The target is an SCP2 sterol-binding domain-containing protein from Paracoccaceae. Its site is a largely nonpolar helical surface, rich in methionine, alanine and glycine, with a few polar side chains and adjoining loops. The binder is a nanobody, numbered sequentially rather than by an antibody scheme. Every structure here is modeled, so each effect on binding is a prediction, not a measurement.

Target sequence: MSEMVKAGVKALRKKVGDRKFDGSVRFVIRDEGSIRIDENGVSIDDSDAEVTLTASVDTFRGIIEGKVKPATAFMTGRLKVDGSMGTAMKLAGLLG

Starting nanobody: EVQLVESGGGLVQAGGSLRLSCVASGITSSLEAAAWYRQPPGNERDWVATIFGDEIIDADSVKGRFTVSRDNAKNTLYLQMNSLEPEDTATYYCWDLDRAIWGQGTLVTVSS

Here is the predicted structure of the unmutated complex.
């Protein structure tokens, strides 16, 4: 299991808290693994979701640490969004 | 320091219209990635619409009724709300996606 995936789950659980996310998001960290966020919380899971967000380890780390702007990463192709952008925006607002 | 200030909220009858403004101060560039969210009383904050450069996406619940626009000369984001329904009652927030900064909110109340 990747240290980055473990760290990502921990950081995302802290941000989400007890809130139930109305939707499903799969965050694919290239060469490391996948993190899923849904109504049941944050888990290590590679199941298909309403939206899949794909990024490199460095981009993901930068986003989690607040050093990479998610919208800029999306506009420059460092964060790929496949599926429902509306669901991605719901998650962004929840976490922001 | 960057600040976002929403205005234009108020009481309006169902079927009416309002235009909200979000003025950004303390920035040297335009609002390239910005969004409107709303928080109905007693509920979670919900996404309304986003502008990415020249692209606009909006939630299905407001499609065809709300229009987002931006005036870069004034660093202002607008939300034109038409055909308002009581379910649109909420505090409306402006959010700068890249700077992760929220405004203080402006209350919209739609009466039946």
């Amino acid at each position: 299991m990747s240290e980055m995936v473990k760290a990502g789950v921990k950081a995302l659980r802290k941000k989400v808290g007890d809130r139930k996310f109305d939707g499903s998001v799969r965050f694919v960290i290239r060469d490391e693994g996948s993190i899923r966020i849904d109504e049941n919380g944050v888990s290590i899971d590679d199941s298909d979701a309403e939206v899949t967000l794909t990024a490199s380890v460095d981009t993901f780390r930068g986003i989690i640490e607040g050093k990479v702007k998610p919208a800029t990463a999306f506009m420059t192709g460092r964060l790929k969004v496949d599926g429902s952008m509306g669901t991605a925006m719901k998650l962004a607002g929840l976490l922001g | 320091e960057v600040q976002l200030v929403e205005s234009g909220g108020g009481l309006v009858q169902a079927g009416g219209s309002l235009r909200l403004s979000c003025v950004a101060s303390g920035i040297t560039s335009s609002l390239e990635a910005a969004a409107w969210y709303r928080q109905p009383p007693g509920n979670e904050r919900d996404w309304v619409a986003t502008i990415f450069g020249d692209e606009i996406i909006d939630a299905d619940s407001v499609k065809g009724r709300f229009t987002v626009s931006r005036d870069n000369a004034k660093n202002t984001l607008y939300l034109q709300m038409n055909s308002l329904e009581p379910e649109d009652t909420a505090t409306y927030y402006c959010w700068d996606l890249d700077r992760a900064i929220w405004g203080q909110g402006t209350l919209v109340t739609v009466s039946s």

At the start, the binder's framework residues Tyr37, Trp47 and Trp102 cover target Gly86, Met89 and Gly93, with Tyr37 hydrogen bonding to the target backbone. CDR2 and CDR3 supply the other main contacts. Each step mutates the working design, meaning the best nanobody so far.

## Step 1: CDR2 and CDR3

Thr50 to Lys, Phe52 to Gln and Asp98 to Tyr together rank far worse than the start. Thr50 and Phe52 rested against target Met89, Phe52 also met target Ala71, and Asp98 hydrogen bonded to target Thr72. The variant has no reliable pose. A charge and an amide plausibly suit that greasy surface poorly, but no mutation is isolated.

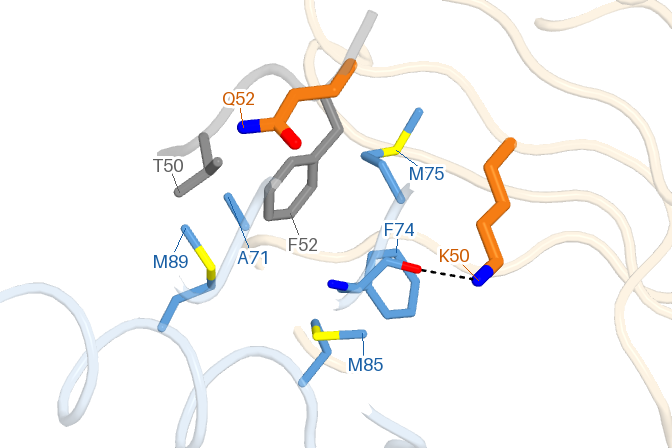
Phe52 to Gln and Thr50 to Lys near Ala71 and Met89, with old side chains gray, new ones orange and target residues blue. Throughout, dashed lines are the polar contacts of just the one model drawn; only those that persist from model to model count as bonds in the text.

## Step 2: Positions 52, 57 and 98

Phe52 to Ile, Ile57 to Pro and Asp98 to Asn leave the ranking about level, and are not kept. Ile52 trades target Ala71 and Met89 for Phe74 and Met75, and the binder's Glu32 also reaches Met75. Pro57 still touches target Met85, while Asn98 retains the contacts with target Lys69 and Thr72. One set of nonpolar contacts seems to replace another.

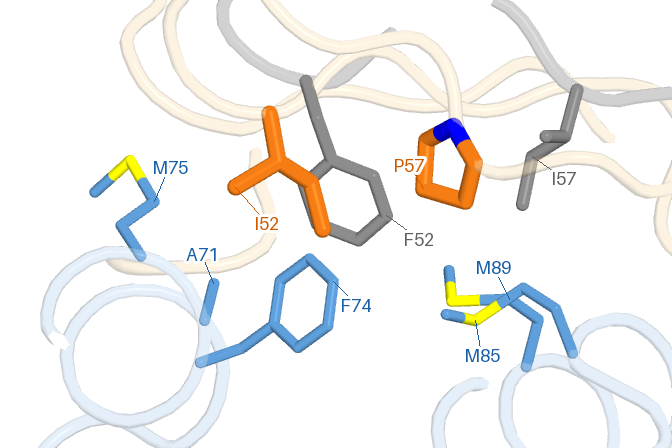
Phe52 to Ile and Ile57 to Pro, with target Ala71, Phe74, Met75, Met85 and Met89.

## Step 3: CDR1 and CDR3

Ala33 to Phe, Ala35 to Phe and Trp95 to Asn produce a large predicted loss. The two alanines only grazed target Ala71 and Met89, respectively, while Trp95 covered target Ala92 and Gly96. The model cannot place this variant with confidence. Added bulk, the missing tryptophan ring or both could be responsible.

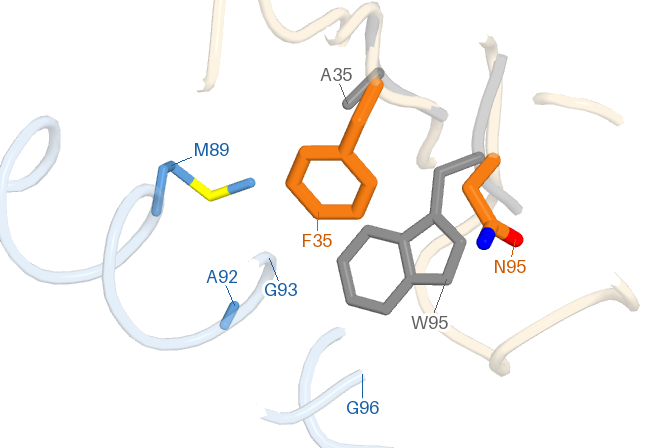
Ala35 to Phe and Trp95 to Asn, overlaid on the earlier pose near target Met89, Ala92 and Gly96.

## Step 4: Positions 52, 57 and 97

With Phe52 to Trp, Ile57 to Met and Leu97 to Phe, the nanobody badly underperforms in silico. Phe52 and CDR3's Leu97 shared target Ala71 and Met89, and Ile57 met target Met85. No trustworthy pose remains. All three replacements are hydrophobic, so the trouble may be their size or shape.

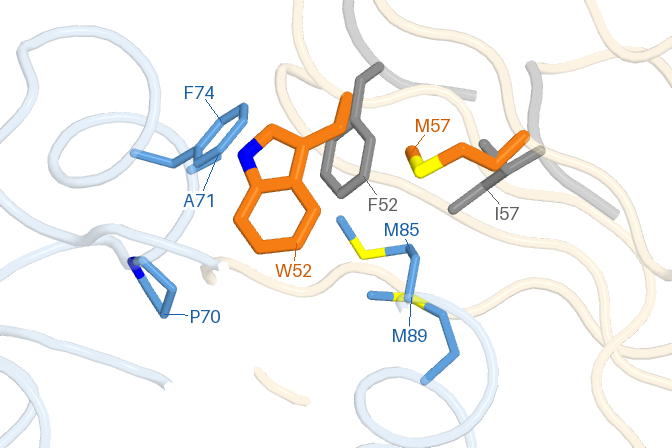
Phe52 to Trp and Ile57 to Met beside target Ala71, Phe74, Met85 and Met89.

## Step 5: Position 97

Leu97 to Ala, on its own, is predicted to weaken binding greatly. The leucine lay against target Ala71 and Met89, and without it the pose becomes uncertain. A methyl group probably cannot span those two residues, leaving a gap in the nonpolar contact.

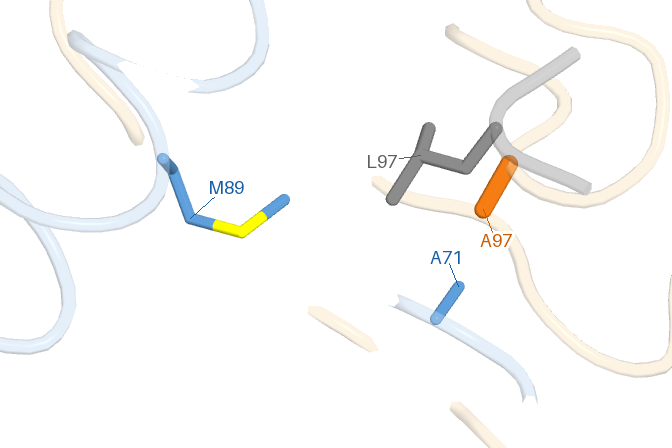
Leu97 to Ala with target Ala71 and Met89.

## Step 6: Positions 52, 55 and 98

Phe52 to Arg, Glu55 to Lys and Asp98 to Leu score below the working design. Arginine replaces the ring against target Ala71 and Met89, and leucine cannot make Asp98's hydrogen bond to target Thr72. Glu55 had no consistent partner. Burying arginine could be costly, but without a dependable pose that is only a guess.

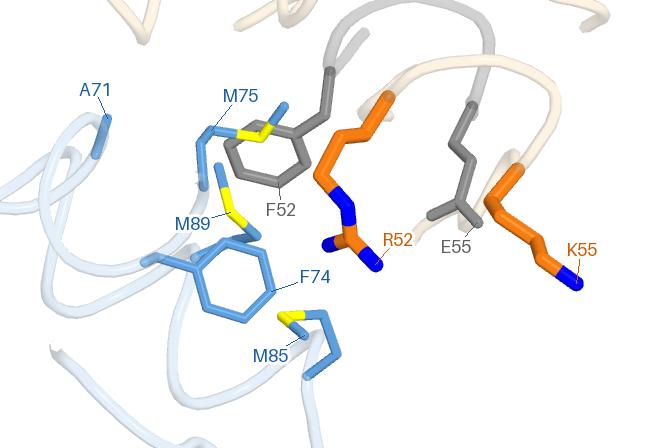
Phe52 to Arg and Glu55 to Lys, with target Ala71, Phe74, Met75, Met85 and Met89.

## Step 7: Positions 54, 98 and 100

Asp54 to Gly, Asp98 to Leu and Ala100 to Gly bring a predicted gain, and all three enter the working design. Leu98 gives up the aspartate's contact with target Lys69 and hydrogen bond to Thr72, and instead nestles against Ala71, Thr72 and Met75. Gly54 makes no lasting contact, and Gly100 just brushes target Lys69. In the framework, Glu44 picks up target Arg19 and Trp47 adds target Lys90.

Leucine's nonpolar contacts are an appealing explanation, although this step cannot separate the three mutations. It does show that Leu98 need not have caused the loss in step 6.

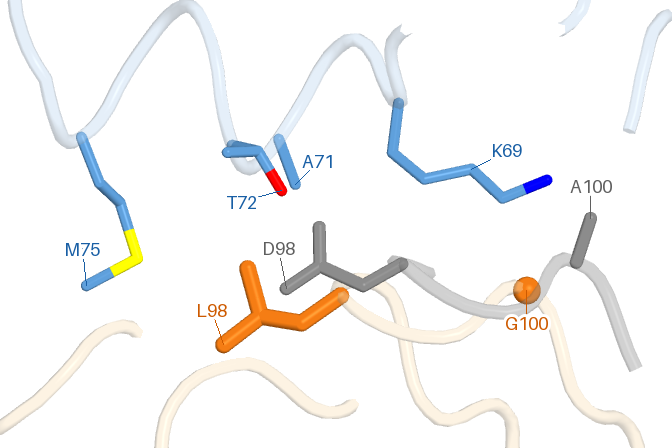
Asp98 to Leu and Ala100 to Gly near target Lys69, Ala71, Thr72 and Met75.

## Step 8: Position 100

Gly100 to Pro ranks far below the new working design. Glycine had only a glancing contact with target Lys69, so lost contacts hardly explain why no convincing pose emerges. Proline restricts the backbone and removes its amide hydrogen, which may distort CDR3.

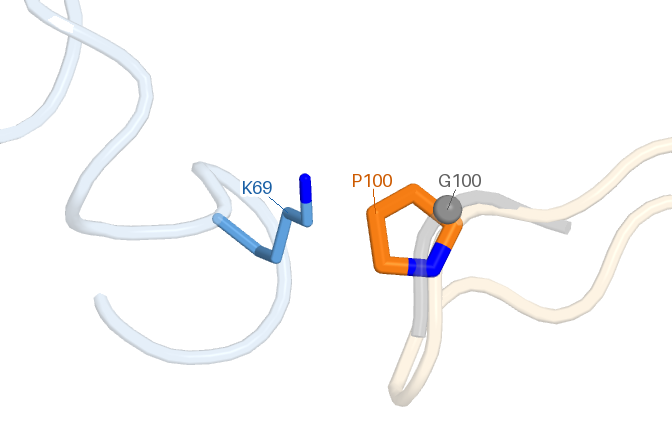
Gly100 to Pro, overlaid on the earlier pose beside target Lys69.

## Step 9: Positions 52, 97 and 98

Combining Phe52 to Pro, Leu97 to Val and Leu98 to Met gives a large predicted loss. In the working design, Phe52 now touches target Phe74, Met85 and Met89, while the two leucines cover target Ala71, Thr72, Met75 and Met89. The variant's placement is unreliable. Shortening residue 97 could hurt as it did in step 5, but either other mutation may contribute.

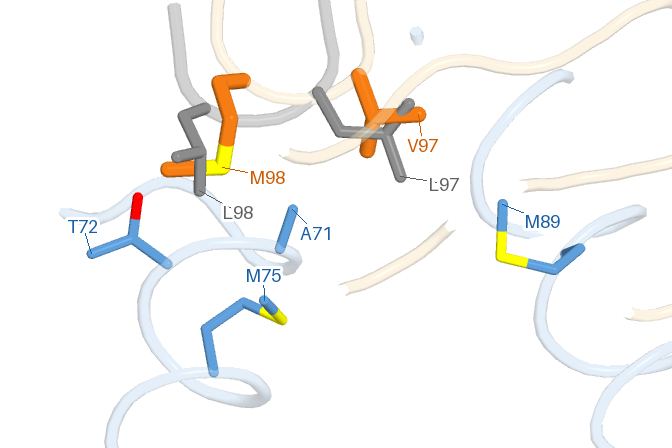
Leu98 to Met and Leu97 to Val with target Ala71, Thr72, Met75 and Met89.

## Step 10: Position 97

Leu97 to Ala, now in the updated working design, again scores far lower. The leucine still bridged target Ala71 and Met89, and the alanine version yields no credible complex. Having Leu98 next door evidently does not compensate.

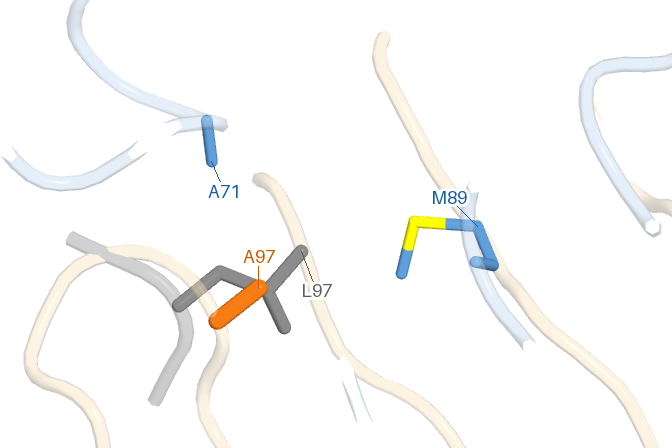
Leu97 to Ala beside target Ala71 and Met89.

## Step 11: Position 52

Phe52 to Trp alone underperforms the working design in silico. The larger ring keeps target Phe74, but exchanges Met85 and Met89 for Ala71 and Met75. It may fit less well here, and could have contributed to the loss in step 4.

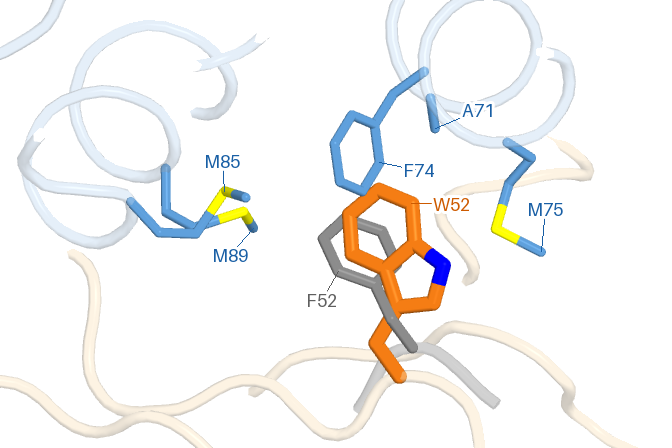
Phe52 to Trp among target Ala71, Phe74, Met75, Met85 and Met89.

## Step 12: Position 98

Leu98 to Asn is predicted to weaken binding. Asparagine hydrogen bonds to target Thr72 but loses the leucine's contacts with Ala71 and Met75, and the binder's Phe52 slips off target Met89. Nonpolar coverage appears to be worth more here than the hydrogen bond, which supports a role for Leu98 in the gain at step 7.

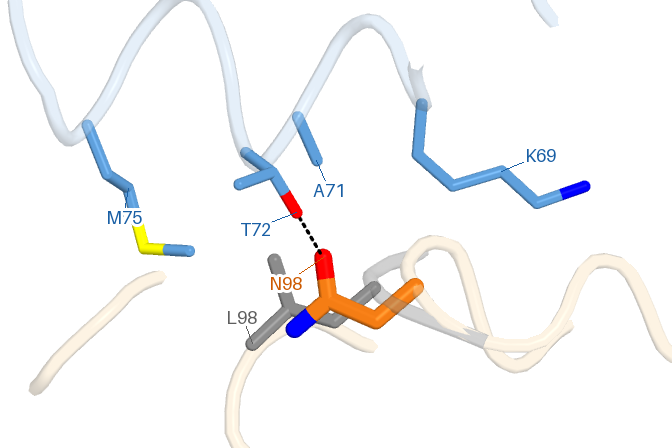
Leu98 to Asn near target Lys69, Ala71, Thr72 and Met75.

## Step 13: Position 57

Ile57 to Val makes no appreciable difference to the ranking, so isoleucine stays. Valine is one carbon shorter but still reaches target Met85. As with proline in step 2, a compact nonpolar side chain seems sufficient.

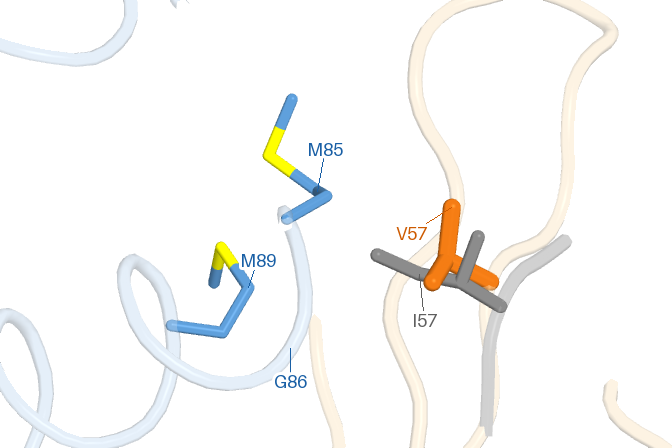
Ile57 to Val with target Met85, Gly86 and Met89.

## Step 14: Position 33

Ala33 to Phe outperforms the working design in silico and is carried forward. In this background the CDR1 alanine only skimmed target Met75, whereas the ring contacts Ala71, Phe74, Met75 and Met89. It probably fills a hydrophobic space that alanine left open.

The gain comes even though the binder's Tyr37 loses its hydrogen bond to the backbone of target Gly93, and Phe52 loses target Met89. The loss in step 3 therefore more likely came from the accompanying mutations or the different background.

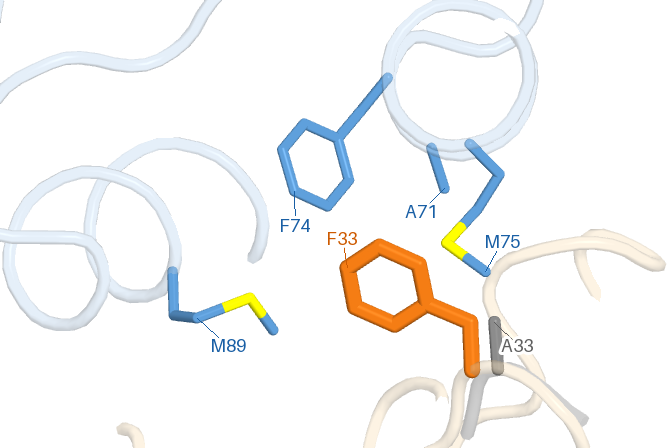
Ala33 to Phe among target Ala71, Phe74, Met75 and Met89.

## Step 15: Positions 35, 50 and 95

Ala35 to Phe, Thr50 to Phe and Trp95 to Met rank far worse. Ala35 lightly touched target Met89, Thr50 sat against it, and Trp95 covered target Ala92 and Gly96. The model finds no well-defined pose. Two more rings could crowd Met89, and methionine lacks tryptophan's broad face, but these effects cannot be separated.

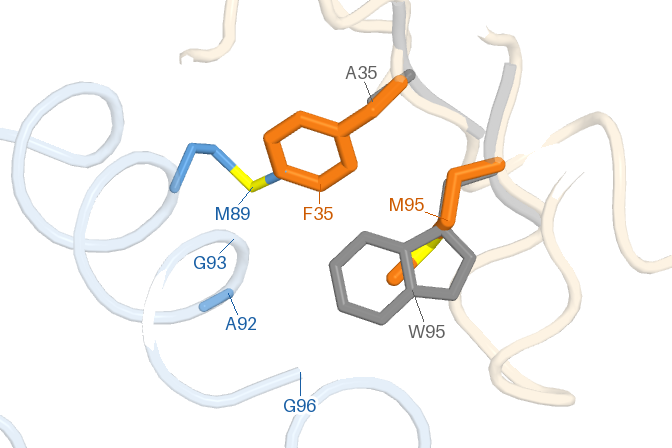
Trp95 to Met and Ala35 to Phe, overlaid on the earlier pose near target Met89, Ala92 and Gly96.

## Step 16: Position 100

Gly100 to Glu scores about even with the working design and is not adopted. Glutamate makes fuller contact with target Lys69, and the backbone of the binder's Leu98 gains a hydrogen bond to that lysine. Such polar contacts may do little more than replace interactions with water.

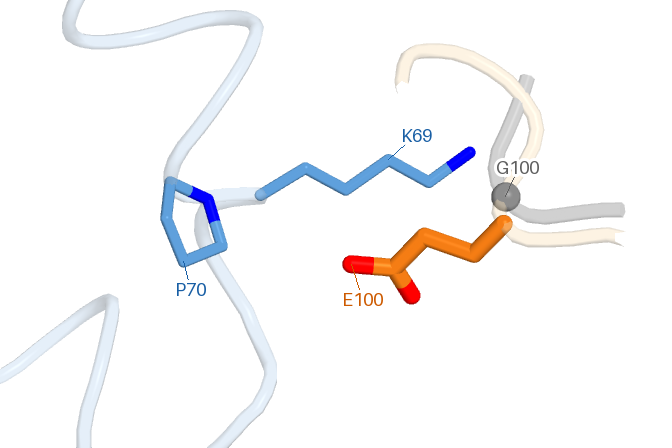
Gly100 to Glu beside target Lys69 and Pro70.

## Step 17: Position 57

With Phe33 in place, Ile57 to Val is again predicted to be roughly neutral. Both side chains touch target Met85, so the extra carbon seems to matter little. The working design keeps isoleucine.

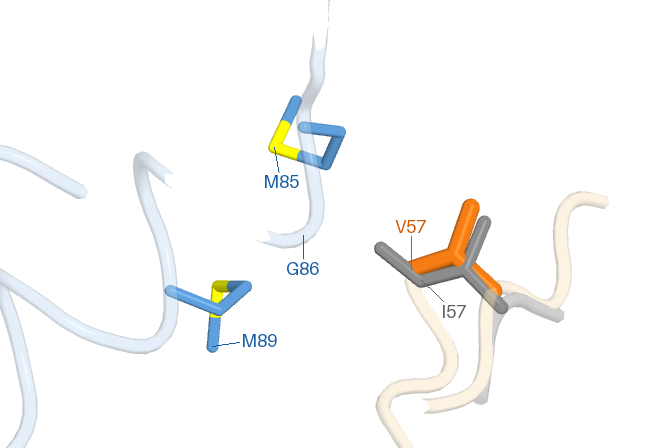
Ile57 to Val near target Met85, Gly86 and Met89.

## Step 18: Position 100

Gly100 to Ile is predicted to weaken binding sharply and is dropped. The faint contact with target Lys69 gives way to an unresolved pose, so contacts offer no explanation. Since glutamate is tolerated, size alone is an unlikely cause. Isoleucine branches next to the backbone and, like proline, may restrict the shape CDR3 can take.

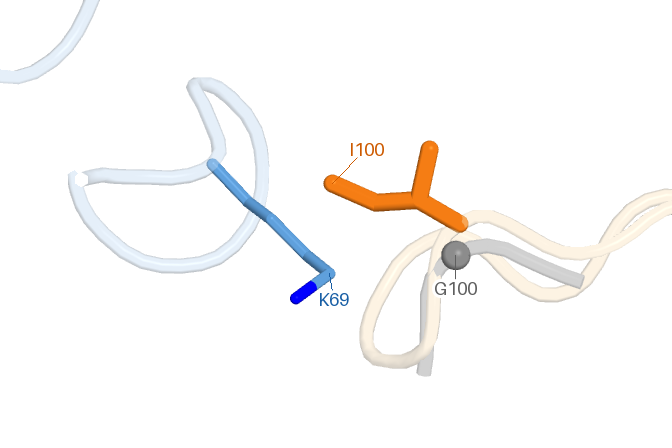
Gly100 to Ile, overlaid on the earlier pose beside target Lys69.

## The resulting design

The best design overall comes from step 14 and carries Ala33 to Phe, Asp54 to Gly, Asp98 to Leu and Ala100 to Gly. It ranks far better than the start, and its interface is predicted with confidence.

Final nanobody: EVQLVESGGGLVQAGGSLRLSCVASGITSSLEFAAWYRQPPGNERDWVATIFGGEIIDADSVKGRFTVSRDNAKNTLYLQMNSLEPEDTATYYCWDLLRGIWGQGTLVTVSS

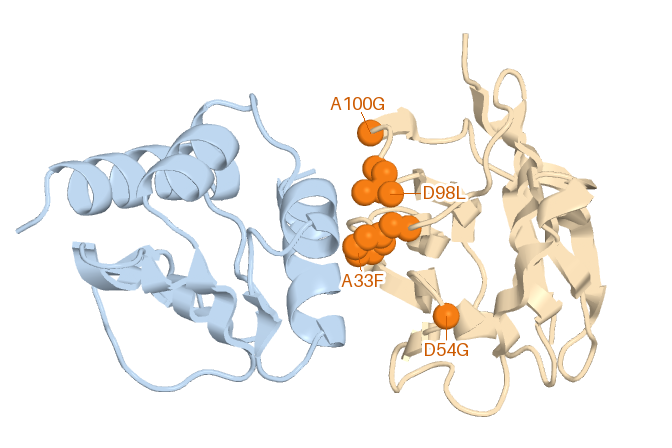
The whole final complex, with the target pale blue, the binder pale orange and side chains that differ from the start as orange spheres.

## What this target wants

The predictions favor well-fitted hydrophobic coverage of target Ala71, Phe74, Met75 and Met89. On the binder, single mutations support an aromatic ring at 33, leucine over alanine at 97, leucine over asparagine at 98, and phenylalanine over tryptophan at 52. Position 57 accepts isoleucine or valine against target Met85.

The binder's Tyr37 hydrogen bonds to the backbone of target Met89, Trp47 and Thr50 lie against that residue, and Trp95 covers target Ala92 and Gly96. Keeping them is prudent, though none was tested alone.

The models argue against shrinking Leu97, putting proline or isoleucine at 100, and trading nonpolar contact at 98 for a hydrogen bond. Less certainly, because they appeared only in combinations, they disfavor bulk at 35 or 50, charged or amide side chains at 50 or 52, and replacing Trp95.